# Reshaping a minibinder against a bacterial phage-related protein

The starting design is a 77-residue helical minibinder that rests its first and third helices against its target, a phage-related protein from bacteria.

Target sequence: MKWSITFYNVNVQQEIRSWPVGIHADFLRLVQLLEEFGMDLRMPHSRAMGKGLFELRCKGSEGIGRAFYCTVKGQNIVILHSFIKKTQETPAKELRTAQKRLKEVKNG

Starting binder: QEFVSLSFLLRPLRRALRRFRRQGRRFSREELERAAEELFREMERELRRRGVENAILIDLARAVAAAFAAILRQEQQ

Structure prediction before any mutation:
Amino acid sequence: MKWSITFYNVNVQQEIRSWPVGIHADFLRLVQLLEEFGMDLRMPHSRAMGKGLFELRCKGSEGIGRAFYCTVKGQNIVILHSFIKKTQETPAKELRTAQKRLKEVKNG
Amino acid sequence: QEFVSLSFLLRPLRRALRRFRRQGRRFSREELERAAEELFREMERELRRRGVENAILIDLARAVAAAFAAILRQEQQ
């Protein structure tokens, strides 16, 4: 049974849509894998961040994008937050945003 | 906070990718661009048939069609 993919809000959708075409294409390819495999998706496609938070690792010729996601009831995956990666480390701000939204989605 | 579904565009994208992959040949850039335009028009017709005139969703369909071409081009390198 396939997983449904949604965005936390329109701003997340618009941010990812604004990504360079190669990075956006990789995001869509990885989302298709998420639809099929759900929580079975592993490195190098996805990274577990702890406490139910996961990170899609998108890559194109233009650079690197990251999209945080979680699962919710009914085999639904929510893309919580995204950013274009400028350093090797995930900025603490991006992680905090994703963690806050994870709490909202799980507790709501 | 709103949830926005992507699922309705992923199906036509997956179908188109599968159709092209199973042909077992390389496609020129021009062929892939024509195919992407065709995929966009297919998705646009589907959205309009369902009564969707949302510019955001039409623009997303255009981005998905561009991604289709990019995915196949990347695979052929």

Near the binder's N-terminus, V4 and L6 form backbone hydrogen bonds with target strand residues F7 and I5. Further along helix 1, L10 leans on the target's V31 and E35. Helix 3 runs past target residues V10, Q13, R17, A25 and L28, with binder D59 forming a salt bridge to R17.

All structures here are models, and every effect on binding comes from a calculation rather than an experiment. Each round makes one or more swaps in the parent, the best design so far.

## Round 1: L57→N

Binder L57, in helix 3, has no steady contact with the target. Carrying L57→N, the design is predicted to bind more strongly, and it becomes the parent. The asparagine only grazes target Q13. Elsewhere, binder A67 meets target L28, while several contacts disappear, including the salt bridge to target R17. These shifts do not readily explain the gain.

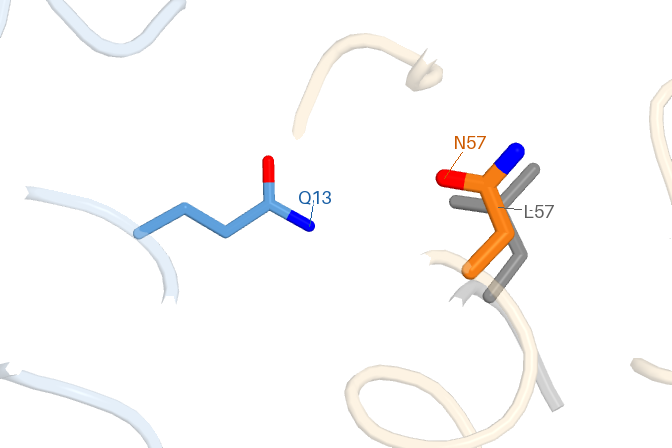
L57→N beside target Q13, with the old side chain in gray, the new one in orange and the target in blue. These views use one predicted model apiece and draw its polar contacts as dashes; the text follows the consensus of the predictions, so the two can differ.

## Round 2: A70→E

Further along helix 3, A70 brushes the target's V21 and A25. What A70→E does to predicted binding is improve it greatly, so the swap stays. The glutamate lies against target V21, G22 and A25, and the binder's D59 regains its salt bridge. The longer side chain probably covers surface that alanine could hardly reach; it has no evident charged partner.

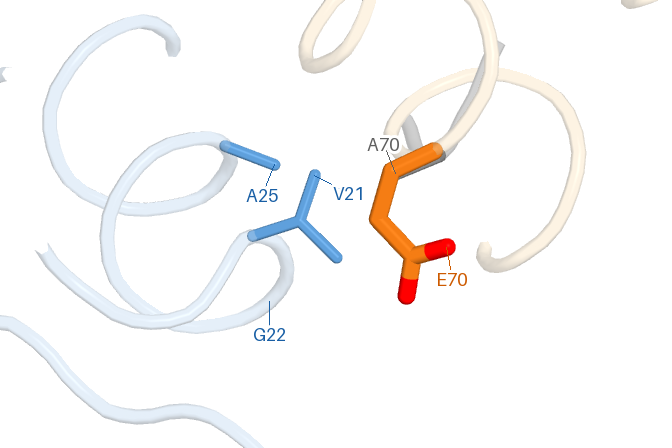
A70→E with target V21, G22 and A25.

## Round 3: A63→Q

Binder A63 sits mid-helix 3, against target R17. On this prediction, A63→Q would make binding much weaker, and the parent keeps alanine. The variant cannot be placed reliably on the target, so its contacts are unknown. One possibility is that glutamine needs more room than this spot offers.

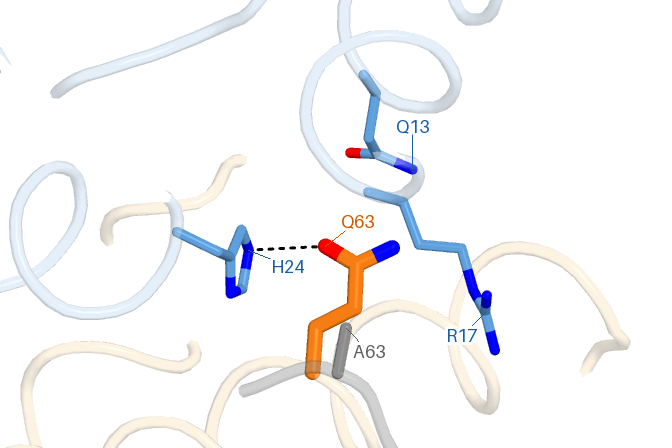
A63→Q with target Q13, R17 and H24.

## Round 4: L6→V + E70→P

Binder L6 nestles among target I5, F7, F27, L28 and V31, while E70 covers target V21, G22 and A25. The change is L6→V + E70→P, and the expected effect is a far looser hold. Neither swap is kept.

No dependable bound arrangement emerges. Valine may underfill the hydrophobic patch, and proline may disrupt helix 3, but their effects cannot be separated here.

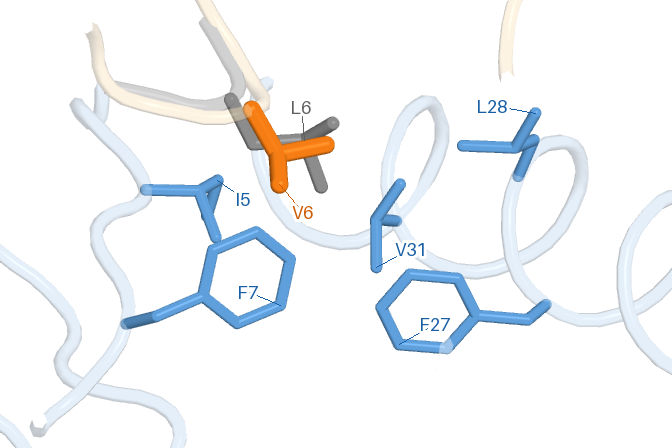
L6→V, laid onto the parent's pose, with target I5, F7, F27, L28 and V31.

## Round 5: L6→P

Besides filling that patch, binder L6 hydrogen-bonds through its backbone to target I5. With L6→P, the design is predicted to be a far weaker binder, so leucine stays. Proline touches target I5, T6 and F7 but loses the hydrogen bond and the reach to F27, L28 and V31. Its compact ring and missing backbone NH probably both contribute.

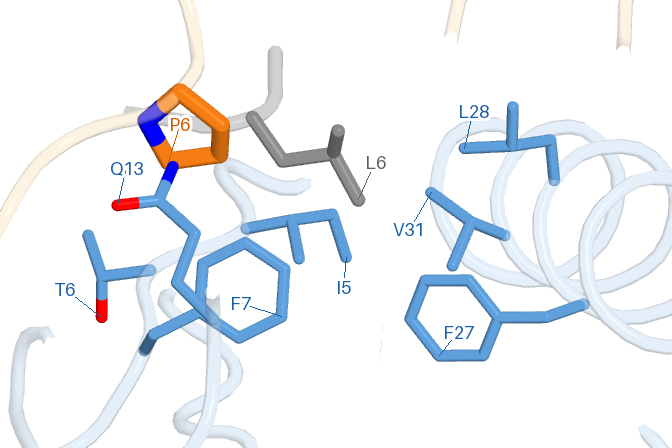
L6→P with target residues including I5, T6, F7 and F27.

## Round 6: E70→N

Binder E70 lies across the target's V21, G22 and A25. The E70→N variant sharply reduces computed binding and is set aside. Its placement is too uncertain to read contacts from. Asparagine is shorter than glutamate, uncharged and less comfortable in a helix, and any of these could matter.

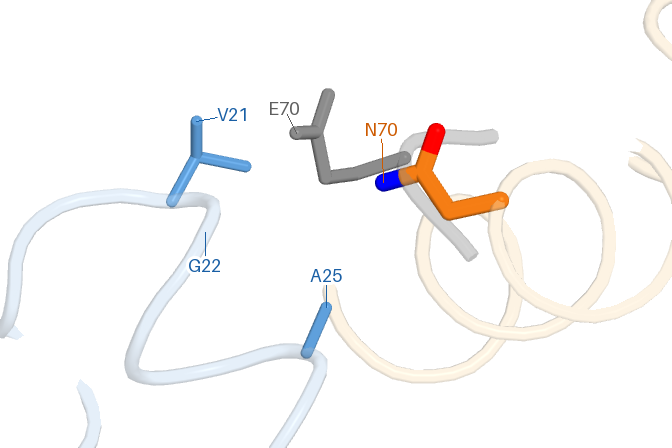
E70→N with target V21, G22 and A25.

## Round 7: A63→D

The methyl group of binder A63 sits by the positively charged target R17. According to the model, A63→D would weaken binding greatly, so the parent stands.

Aspartate does form a salt bridge with R17 and also touches target H24. However, binder L13 and V64 come off target L28, and binder L60 leaves target Q13. As with glutamine, a larger polar group here seems to disturb the fit, and an added salt bridge does not make up for it.

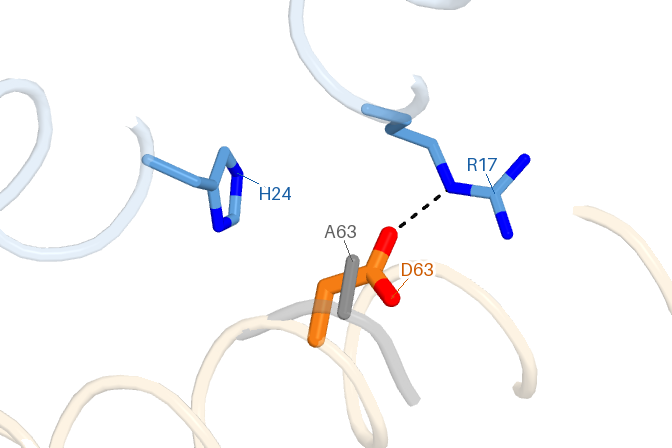
A63→D with target R17 and H24.

## Round 8: A67→G

One helical turn along, binder A67 rests on target H24 and A25. The swap is A67→G, and the modelled hold becomes much tighter. This is the new parent.

Glycine only skims target A25 and L28, but binder R14 gains a hydrogen bond to the backbone of target Q32, and binder L60 reaches target F7. Binder L13 loses target L28. Although glycine usually costs helix stability, removing the methyl may let the binder settle more favorably.

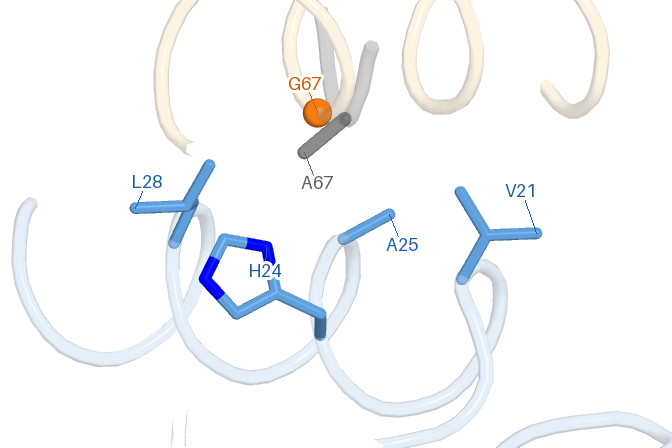
A67→G with target V21, H24, A25 and L28.

## Round 9: R14→M

In helix 1, R14 lies along target Q32, hydrogen-bonds to its backbone and forms a salt bridge with target E35. Carrying R14→M, the design is expected to bind far more weakly, and arginine is retained. Methionine still touches Q32 but makes neither polar link, which is a plausible source of the loss in this parent.

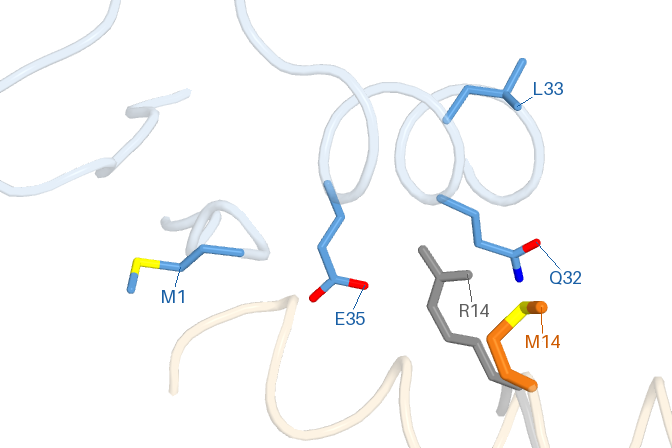
R14→M with target M1, Q32, L33 and E35.

## Round 10: F3→L + I56→N

F3, in the binder's opening loop, has no lasting target contact in this parent. I56, in helix 3, touches target V10 and makes a backbone hydrogen bond to target Q13. Together, F3→L + I56→N improve predicted binding, and both are carried forward.

L3 settles on target N9 and V10, while N56 keeps the V10 contact and hydrogen-bonds to target R17. Binder L13 also returns to target L28. Either swap, or both, could account for the gain.

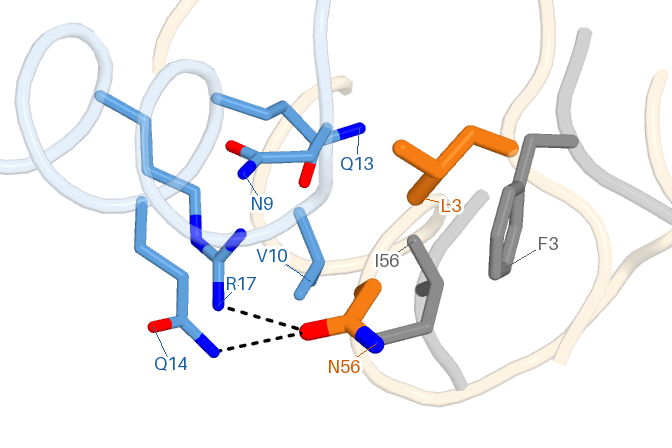
F3→L + I56→N with target N9, V10, Q13, Q14 and R17.

## Round 11: D59→E

Binder D59 sits against target R17 and pairs with its charge. On this prediction, D59→E would leave binding about the same, so the parent is unchanged. The longer glutamate still touches R17 but drops the salt bridge, suggesting that this charge pair adds little.

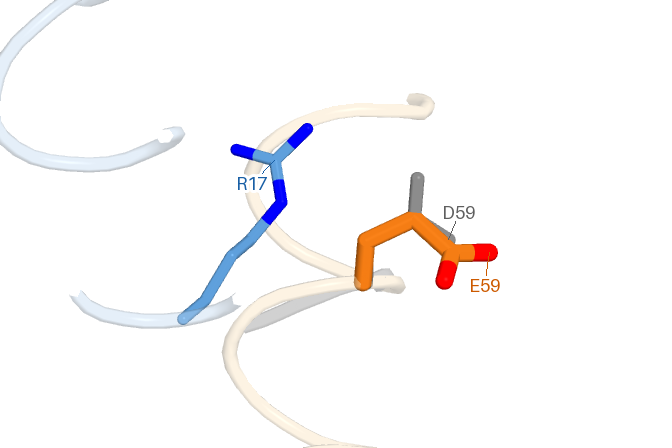
D59→E with target R17.

## Round 12: R14→D

Binder R14 engages target Q32 and E35, though it also lies near the like charge of target K2. The change is R14→D, and the computed result is a much looser hold. The swap is dropped.

Aspartate scarcely reaches Q32. Nearby, binder S7 loses hydrogen bonds to target I5 and E35, and binder L6 loses target V31. A short, negative side chain near E35 probably brings repulsion while giving up arginine's polar links.

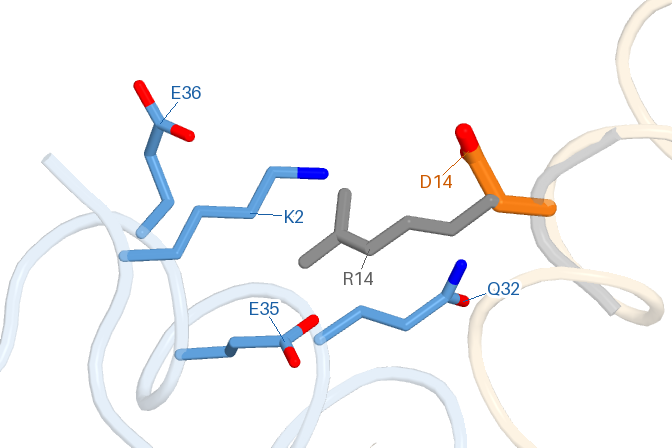
R14→D with target K2, Q32, E35 and E36.

## Round 13: V64→R

V64, in helix 3, makes a hydrophobic contact with target L28. With V64→R, the binder is predicted to be far weaker than the parent, which keeps valine. The model finds no convincing way to seat this variant. A long, charged side chain is probably hard to accommodate in such a close, nonpolar spot.

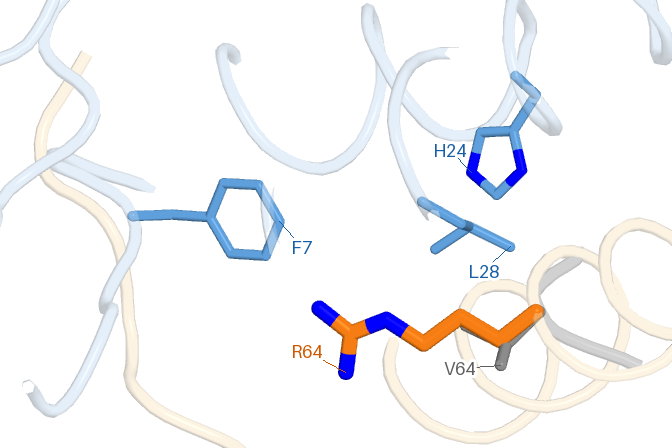
V64→R, laid onto the parent's pose, with target F7, H24 and L28.

## Round 14: D59→W

Binder D59 has target R17 as its partner, through both packing and a salt bridge. What D59→W does to modelled binding is essentially nothing, and aspartate remains. Tryptophan lies against R17 without any charge pairing. Taken with the glutamate result, this suggests that neither size nor charge is critical here.

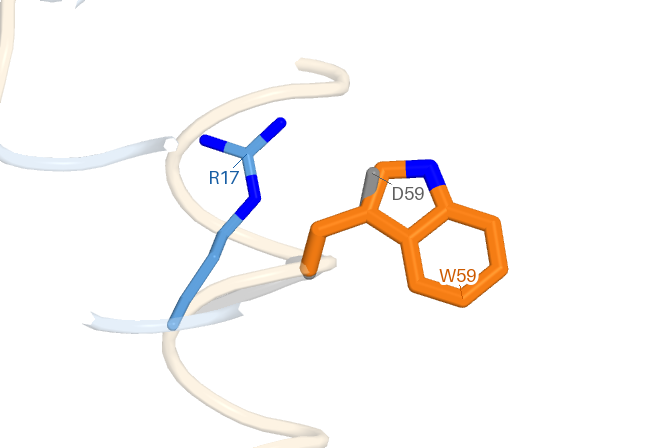
D59→W with target R17.

## Round 15: R14→Y

Binder R14 links the backbone of target Q32 with the side chain of target E35. By this calculation, R14→Y would make binding no different, so arginine stays. Tyrosine rests on Q32 and hydrogen-bonds to both partners. Reach and hydrogen-bond donation therefore appear able to stand in for a positive charge.

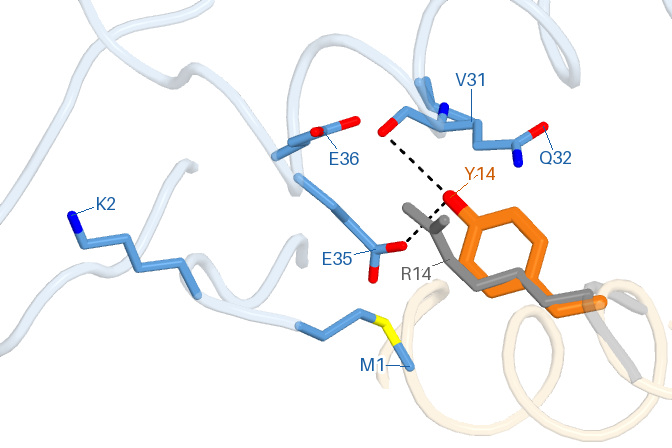
R14→Y with target residues including K2, V31, Q32 and E35.

## Round 16: N57→S

Binder N57 makes only glancing contact with target Q13. The swap is N57→S, and the predicted hold is looser, so asparagine is kept.

Serine grazes Q13 too, but its neighbors shift: binder N56 and D59 lose their polar links to target R17, and binder L60 leaves target F7. Asparagine's edge over both serine and leucine may be indirect, through the positioning of this end of helix 3.

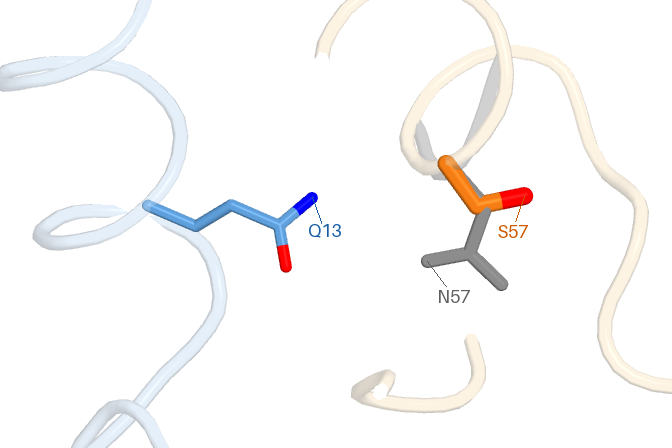
N57→S with target Q13.

## Round 17: R14→M + L60→F

Binder R14 holds target Q32 and E35, while L60 in helix 3 sits among target F7, Q13 and R17. Carrying R14→M + L60→F, the design is expected to bind about as well as the parent, and neither swap is adopted.

Methionine keeps only the packing against Q32, and phenylalanine touches the same residues as leucine did. Binder L3 gains target Q13, while N56 and D59 lose their polar links to target R17. Since R14→M alone was very costly in round 9, the larger ring may compensate. The parent has changed since then, however, and L60→F is untested alone.

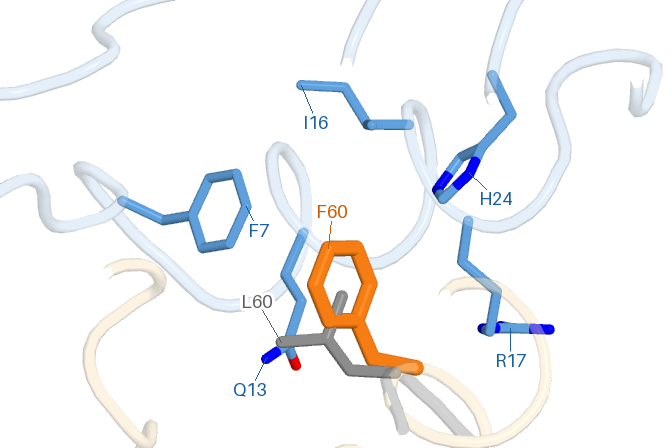
L60→F with target F7, Q13, I16, R17 and H24.

## The best design and what the target wants

The best design overall is the parent from round 10, carrying F3→L + I56→N + L57→N + A67→G + A70→E. It is predicted to bind far better than the start, with a confidently modelled interface.

Final binder: QELVSLSFLLRPLRRALRRFRRQGRRFSREELERAAEELFREMERELRRRGVENANNIDLARAVAAGFAEILRQEQQ

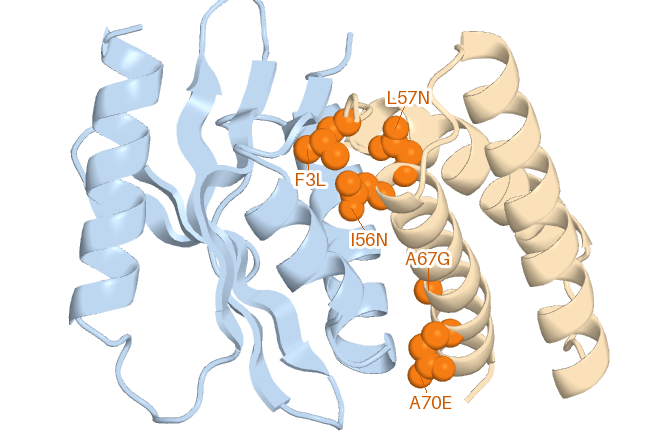
The final complex, with the target in pale blue, the binder in pale orange and the side chains that differ from the start as orange spheres.

On helix 1, the predictions favor leucine at position 6, where it pairs with the backbone of target I5 and fills the patch around F7, F27 and V31. Position 14 suits a long hydrogen-bond donor, arginine or tyrosine, that reaches target Q32 and E35. Methionine there holds level only in the variant that also carries F60.

On helix 3, they favor a small or nonpolar central face: leucine at 60, alanine at 63, valine at 64 against target L28, and glycine at 67. Glutamate is the best residue tried at 70, beside target V21 and A25, as is asparagine at 57 despite its scant contact. Binder L3 and N56 are favored as a pair around target V10, while position 59 accepts quite different side chains against target R17.

The predictions argue against proline at binder position 6, aspartate at 14, larger polar residues at 63, arginine at 64 and asparagine at 70. Overall, they reward close fit and well-placed hydrogen bonds more consistently than salt bridges.